Designing a minibinder against a Nostoc nuclear transport factor 2 family protein

A surface built mostly of beta strands, with greasy and charged side chains side by side, poses a chemical problem: a binder must cover the nonpolar groups without stranding polar ones away from water. Here that surface belongs to a nuclear transport factor 2 family protein from an unclassified Nostoc, and its partner is a 94-residue minibinder. All structures and binding outcomes are computer predictions, not measurements.

Target sequence: MVQSPAETTTSRTQETLQLVKTWYAEFAKGNMQGVLDMVTDDIEWEVPGPTQVVPWCGKRQGRDKVAEYFALIDETVKVNFFQLQEIVAQDDKAMTLNHERASNRATNRVYDVPIVHFIVVRDGKIAKFNGFMETNSLVAAFLDRNV

Starting binder sequence: DDDDDDDVDFDLERLDDDDDDDDDDAKRQALFAKLSEKLQRYMKKHGNSKKAIIKFMLQVFTNFKRNNQFDLNLVAQVLFLLFRSNFSFSFSFS

In silico complex, binder last:
Amino acid sequence: MVQSPAETTTSRTQETLQLVKTWYAEFAKGNMQGVLDMVTDDIEWEVPGPTQVVPWCGKRQGRDKVAEYFALIDETVKVNFFQLQEIVAQDDKAMTLNHERASNRATNRVYDVPIVHFIVVRDGKIAKFNGFMETNSLVAAFLDRNV
Amino acid sequence: DDDDDDDVDFDLERLDDDDDDDDDDAKRQALFAKLSEKLQRYMKKHGNSKKAIIKFMLQVFTNFKRNNQFDLNLVAQVLFLLFRSNFSFSFSFS
């Protein structure tokens, strides 16, 4: 028997909301294994940006590539502050608004920006992740400049 | 959209009557104009809080249909610009 779309949407929405909240809680604890355990093996992961300047930008597919993403983040930036500010969900999708202040370890430049994540869940795990932030601020923090 | 549910019904796949022109500035400007109009209508009905705007963005991304004019990254770039240009989006928080 097929549930009505409205009922399916509401129940799925609450599951998505809870899953994403739990996922951010694992990130906030620094539990990287927990974070990785909550994504699918074939996750699509993308943070747009110029890869030659910001090495962790670009498209990745697969849990192991997401693990490499987090390793590159830890190697290149010191995250001083990350806060989940808003989360909305509908069906199997969510969007979050976050605030991050971080410094590039090599340049000591700071970025202090809003970040929006778009998330799709599948089978109780994160299956797609898109991260967006103001690209000029990010790139400026990674340029060797006083450019 | 007069729907008081949390669903914004719009169609991105037909932003303009484009053939195979690949002018990214024109595509960006057309998308900006369309999404700006929809955002203003949405905010008039639902308010302009951070949560309302993020909900609008979720609905845009949810209703995005793949086509040969746009990819999701271009849509996201336009939405982020609209996010900034419609607010002094600041990182003040408690």

Each step alters the best design so far, and only improvements are carried forward. Residues belong to the binder unless identified as the target's.

Step 1. Phe89Leu shrinks a loop residue that has no lasting contact with the target. Is weaker binding predicted than for the starting design?

Result: No, comparable binding is predicted. Leucine finds no steady partner either, which probably explains the indifference. Phe89 stays.

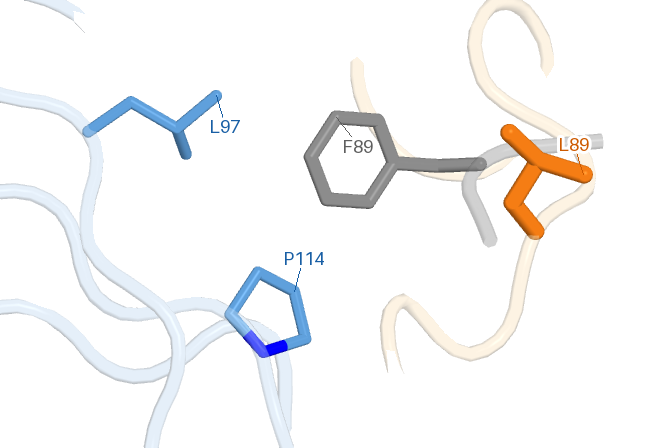
Phe89Leu near target Leu97 and Pro114, with the old side chain gray, the new one orange and target residues blue. Here and below, any dashes link polar atoms that lie close in one sampled model; the discussion ignores those that don't recur across predictions.

Step 2. Lys51, in helix 2, rests against target Val88. Is it true that Lys51Gln would leave predicted binding unaffected?

Result: No, predicted binding drops sharply. Glutamine only grazes target Glu86, Ile87 and Val88, and the binder's Phe91 loses contact with target His99. Lysine may suit this spot because its long stem covers valine while its charge complements the nearby glutamate.

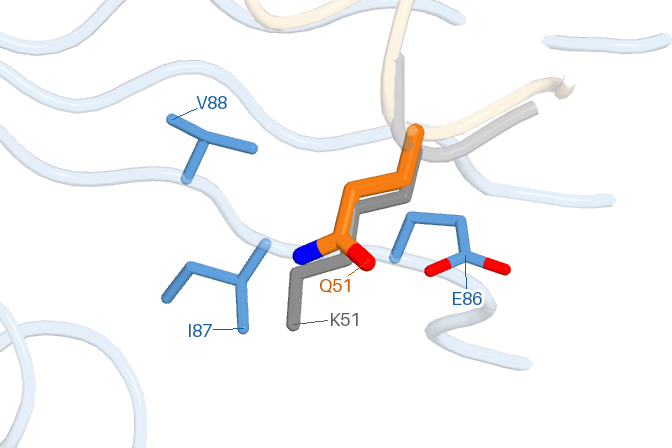
Lys51Gln beside target Glu86, Ile87 and Val88.

Step 3. Ala76, in helix 3, sets its methyl group against target Phe132. Is Ala76Gly a neutral change as far as modelled binding goes?

Result: No, it is predicted to be beneficial, and this becomes the best design so far. Glycine only brushes the ring, so added contact is not the explanation. Removing the methyl may let the helix settle more comfortably.

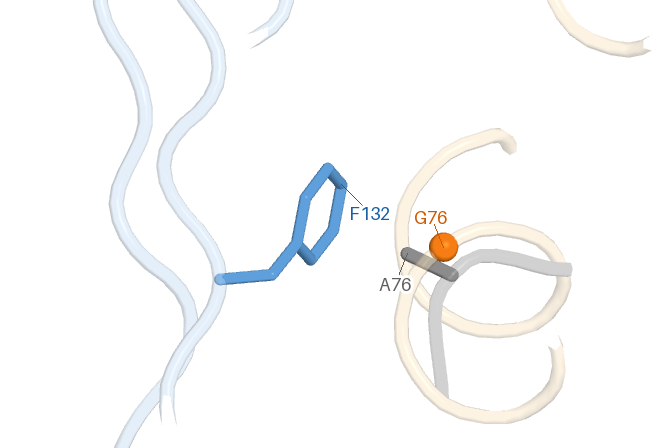
Ala76Gly beside target Phe132.

Step 4. Lys50Ser+Lys51Phe replaces helix 2 lysines that touch target Leu97 and Val88, respectively. Is this variant predicted to bind less well than the best design so far?

Result: Yes, much weaker binding is predicted. No reliable bound arrangement emerges, so the new contacts are unknown. Losing positive charge near target Glu86 may matter, but the effects of the two substitutions cannot be separated.

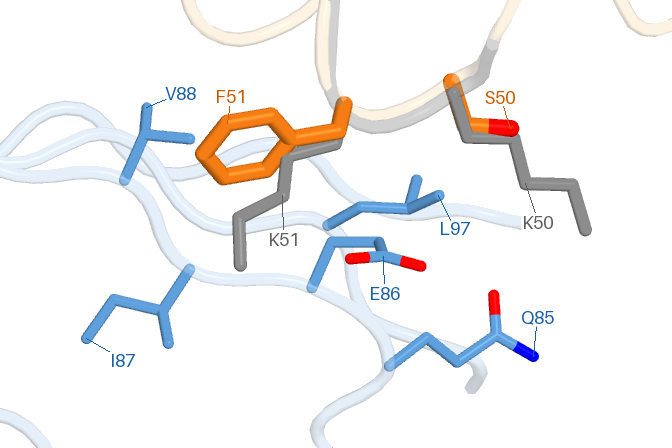
Lys50Ser+Lys51Phe laid onto the earlier design's pose, near target Glu86, Val88 and Leu97.

Step 5. In helix 3, Val75 makes no steady target contact and Gly76 skims target Phe132. Is it true that Val75Ile+Gly76Ala would leave computed binding unaffected?

Result: No, binding is expected to drop. Ile75 gains no lasting contact, while Ala76 again presses on target Phe132. Given step 3, the restored methyl is the likelier cause, although isoleucine is not tested alone.

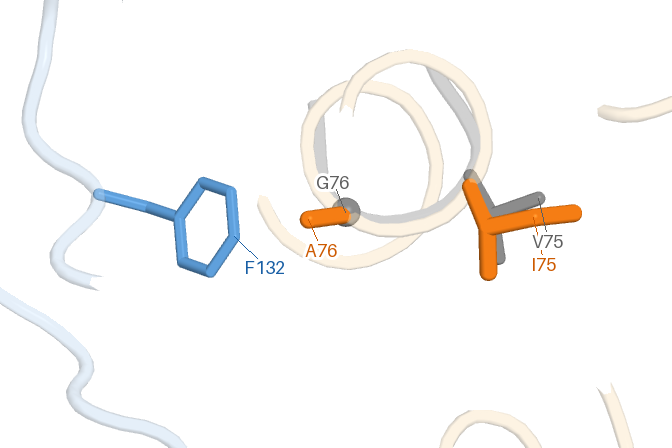
Val75Ile+Gly76Ala with target Phe132.

Step 6. Leu58, in helix 2, nestles among target Val88, Ala89, Lys93, Ala94, Met95 and Phe118. Is Leu58Asn neutral for modelled binding?

Result: No, it is predicted to be highly detrimental, and the binder can no longer be placed with confidence. Asparagine is close to leucine in size, but burying its amide in this largely nonpolar patch probably sacrifices hydrogen bonds to water without replacing them.

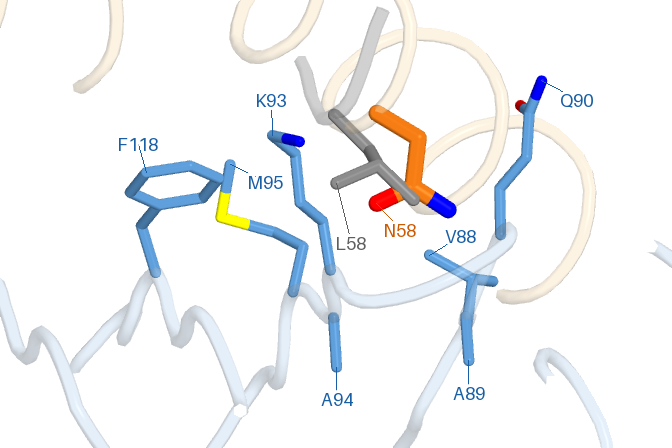
Leu58Asn laid onto the earlier design's pose, among target Val88, Ala94, Met95 and Phe118.

Step 7. Lys51Glu reverses the charge of the residue lying on target Val88. Would this variant be expected to bind less well?

Result: Yes, weaker binding is expected. The new carboxylate sits near target Glu86, and the like charges probably repel. Charge is unlikely to be the whole story, since neutral glutamine costs more in step 2, albeit in the starting design.

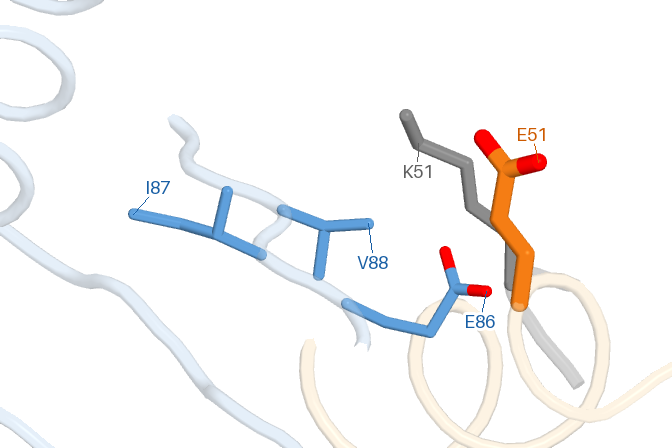
Lys51Glu beside target Glu86, Ile87 and Val88.

Step 8. In helix 2, Ile54 touches target Val88, Met95 and Leu97, while Phe61 touches target Met95, Phe118 and Phe132. Is it true that Ile54Leu+Phe61Leu would leave predicted binding unaffected?

Result: No, predicted binding rises, and both leucines join Gly76 in the best design so far. Leu54 keeps the old contacts and adds target Glu86, Thr96 and Val116, while Leu61 gives up target Phe132. In helix 3, Leu72 now meets target Phe118, and Asn73 hydrogen-bonds to target Asn130. Different branching at 54 and less bulk at 61 may seat both helices better, but neither substitution can be credited alone.

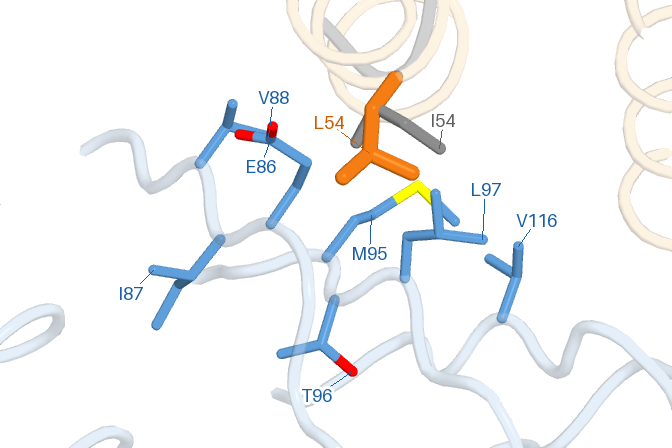
Ile54Leu among target Glu86, Val88, Met95, Thr96, Leu97 and Val116.

Step 9. Leu58 fills the patch between target Val88 and Phe118, and Leu61 leans on target Met95 and Phe118. Is Leu58Asn+Leu61Tyr a neutral change?

Result: No, it is computed to be very detrimental. The complex is too uncertain to assign contacts. Asn58 alone has a similar effect in step 6, so this says little about tyrosine.

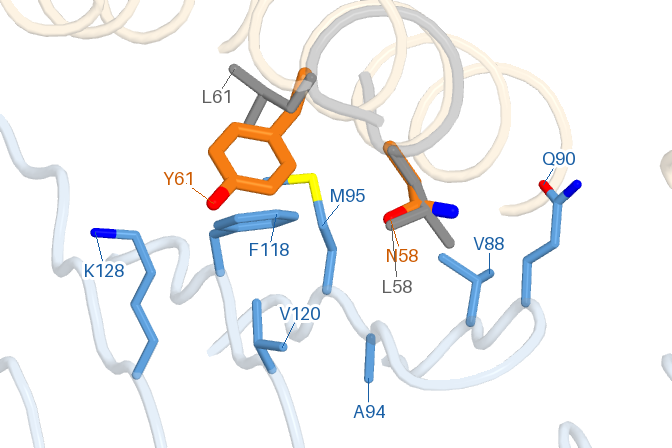
Leu58Asn+Leu61Tyr laid onto the earlier design's pose, near target Val88, Met95, Phe118 and Lys128.

Step 10. Leu58Asn now comes alone, removing the leucine that touches target Val88, Met95 and Phe118 from a design carrying Leu54 and Leu61. Is weaker binding predicted?

Result: Yes, far weaker binding is predicted, again without a trustworthy placement. The neighboring leucines apparently cannot make up for a polar residue at 58.

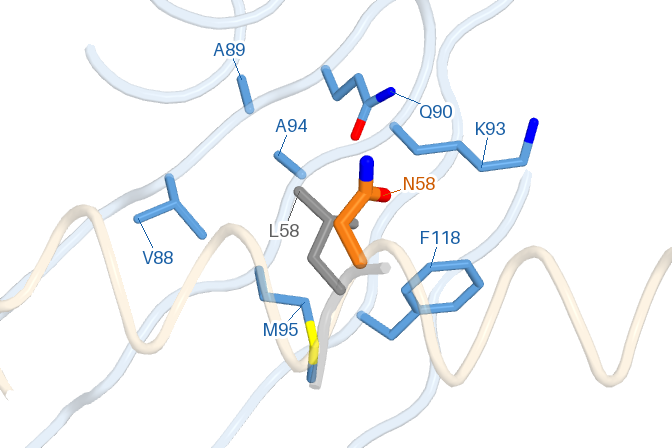
Leu58Asn laid onto the earlier design's pose, with target Val88, Lys93, Met95 and Phe118.

Step 11. Arg66 lies in a loop and has no persistent target contact. Is it true that Arg66Glu would leave computed binding unaffected?

Result: Yes, predicted binding is essentially unaffected, and Arg66 stays. Glutamate does not engage the target either, so the reversed charge is probably too distant to matter.

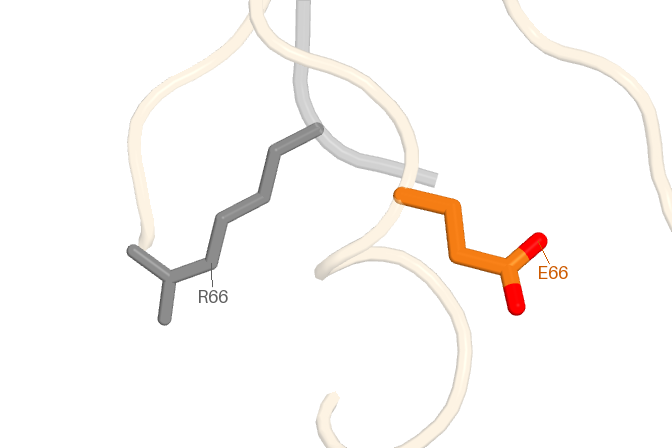
Arg66Glu, with no target residue close enough to be drawn.

Step 12. Arg84, in helix 3, forms a salt bridge with target Glu134. Is Arg84Met neutral as far as modelled binding goes?

Result: Yes, it is predicted to be neutral, and Arg84 stays. Methionine loses the salt bridge but lies against target Pro114, plausibly trading an ionic contact for a nonpolar one of similar worth.

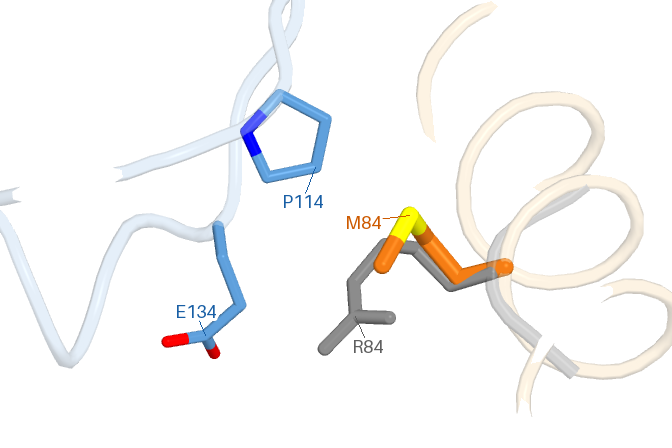
Arg84Met with target Pro114 and Glu134.

Step 13. Lys50Arg changes the positively charged side chain that rests on target Leu97. Would this variant be expected to bind less well?

Result: No, comparable binding is expected, and Lys50 stays. Arginine touches the same leucine, and its similar charge and long stem probably let it do the same job.

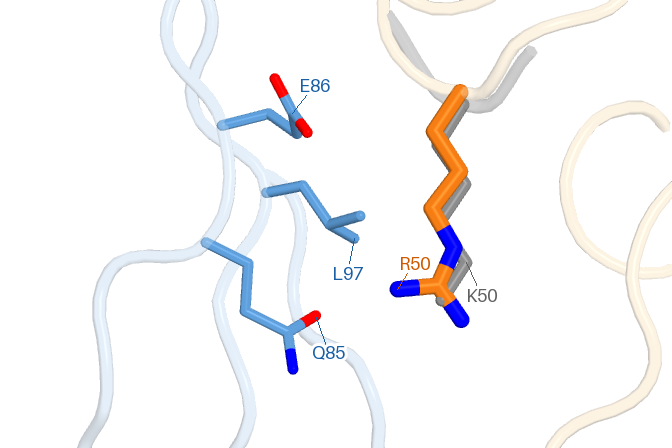
Lys50Arg near target Gln85, Glu86 and Leu97.

Step 14. Lys50 touches target Leu97, and Leu58 occupies the patch around target Met95. Is it true that Lys50Arg+Leu58Asn would leave predicted binding unaffected?

Result: No, predicted binding falls steeply, and the binder shifts. Arg50 forms a salt bridge with target Glu86, while Asn58 touches target Val88 and hydrogen-bonds to target Gln90. The binder's Met57 and Val60 gain contacts, but Lys51 and Leu54 both leave target Val88. Steps 10 and 13 point to asparagine as the cause, and the new polar bonds apparently do not repay the lost packing.

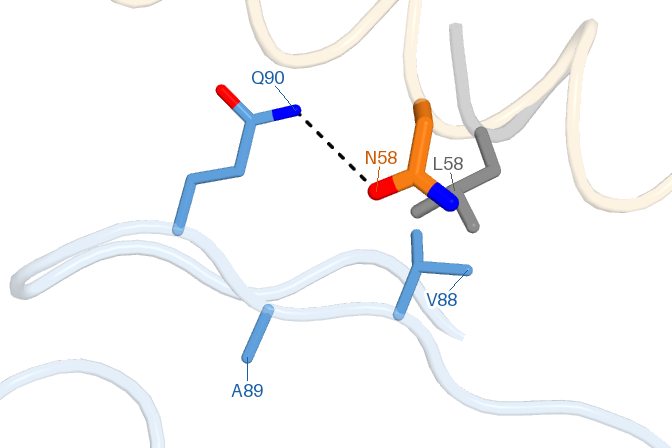
Leu58Asn with the old binder laid onto the new pose, beside target Val88, Ala89 and Gln90.

Step 15. Leu54 spans a patch including target Glu86, Met95 and Thr96, while its neighbor Lys55 only grazes target Val88. Is Leu54Tyr+Lys55Trp neutral for modelled binding?

Result: No, it is predicted to be strongly detrimental. Trp55 settles on target Val88, but Tyr54 loses target Glu86 and Thr96, and Lys50 parts from target Leu97. One or both rings may be too bulky for the helix to lie snugly on the strands.

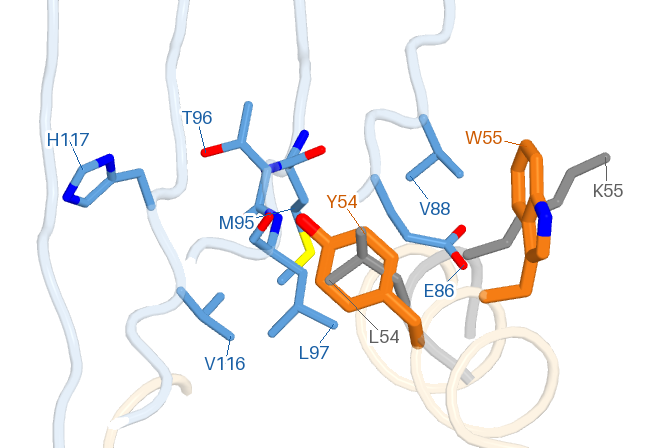
Leu54Tyr+Lys55Trp among target Glu86, Val88, Met95, Leu97 and Val116.

Step 16. Phe80Tyr adds a hydroxyl to a helix 3 ring surrounded by target Pro114, Val116, Phe132, Met133 and Glu134. Is weaker binding predicted?

Result: No, comparable binding is predicted, and Phe80 stays. Tyrosine keeps those contacts and hydrogen-bonds to the backbone of target Pro114 and Glu134. These bonds may only offset the cost of taking the hydroxyl out of water.

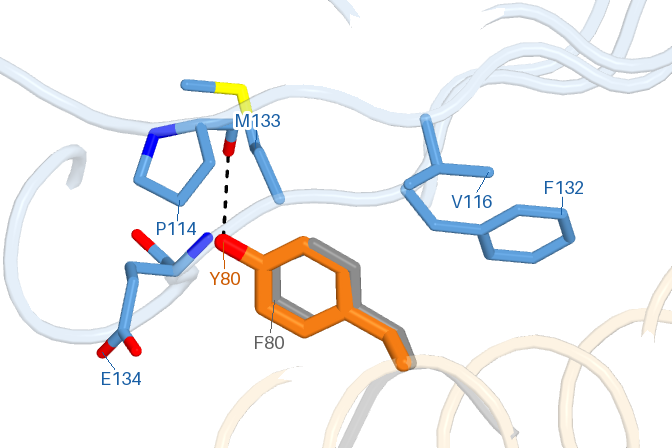
Phe80Tyr among target Pro114, Val116, Phe132, Met133 and Glu134.

Step 17. Lys55 lightly touches target Val88, and Leu61 sits against target Met95 and Phe118. Is it true that Lys55Leu+Leu61Tyr would leave computed binding unaffected?

Result: No, binding is expected to drop. Leu55 rests on target Val88, and Tyr61 adds contact with target Phe132 and a hydrogen bond to target Asn130. However, Leu72 loses target Phe118 and Asn130, and the binder's Asn73 loses its bond to that asparagine. Tyrosine may crowd out helix 3, though Leu55 could contribute.

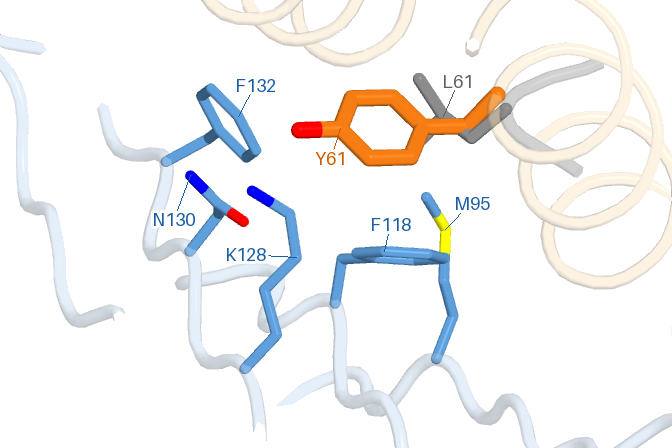
Leu61Tyr near target Met95, Phe118, Asn130 and Phe132.

Step 18. Lys51 lies on target Val88, and Leu61 on target Met95 and Phe118. Is Lys51Gln+Leu61Tyr a neutral change?

Result: No, it is predicted to be detrimental. Gln51 keeps target Val88 and hydrogen-bonds to the backbone of target Ile87, while Tyr61 reaches target Phe132. The binder's Leu72 and Asn73 lose the same contacts as in step 17, which again suggests crowding, but glutamine is unfavorable by itself in step 2 and may share the blame.

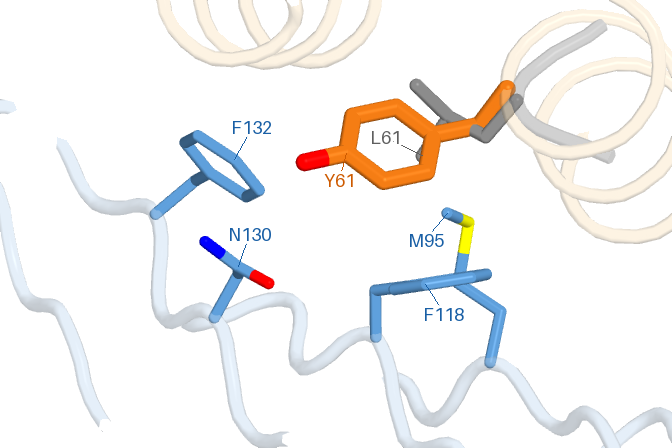
Leu61Tyr with target Met95, Phe118, Asn130 and Phe132.

The best design overall comes from step 8 and carries Ile54Leu+Phe61Leu+Ala76Gly. It is predicted to bind far better than the starting design, with a confidently modelled interface.

Final binder sequence: DDDDDDDVDFDLERLDDDDDDDDDDAKRQALFAKLSEKLQRYMKKHGNSKKAILKFMLQVLTNFKRNNQFDLNLVGQVLFLLFRSNFSFSFSFS

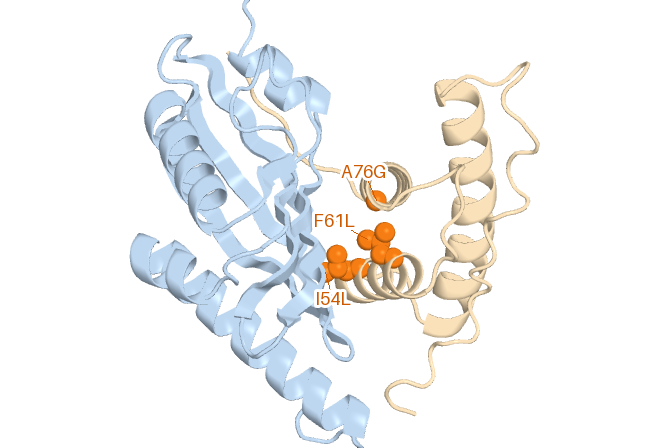
The final complex, with the target pale blue, the binder pale orange and the side chains that differ from the start as orange spheres.

For this target, the predictions favor medium-sized nonpolar side chains along helix 2, where Leu54, Met57, Leu58 and Leu61 together cover target Val88, Met95, Leu97, Val116 and Phe118. Near target Glu86, they favor lysine at 51 and accept lysine or arginine at 50. On helix 3, they favor glycine at 76 beside target Phe132, accept phenylalanine or tyrosine at 80, and appear to reward leaving room for Leu72 and Asn73 to reach target Phe118 and Asn130. Positions 66, 84 and 89 tolerate the substitutions tried.

The predictions argue against polar asparagine at 58, glutamine or glutamate at 51, paired large rings at 54 and 55, and probably tyrosine at 61. Extra hydrogen bonds bring no predicted gain here when they come at the expense of close nonpolar fit.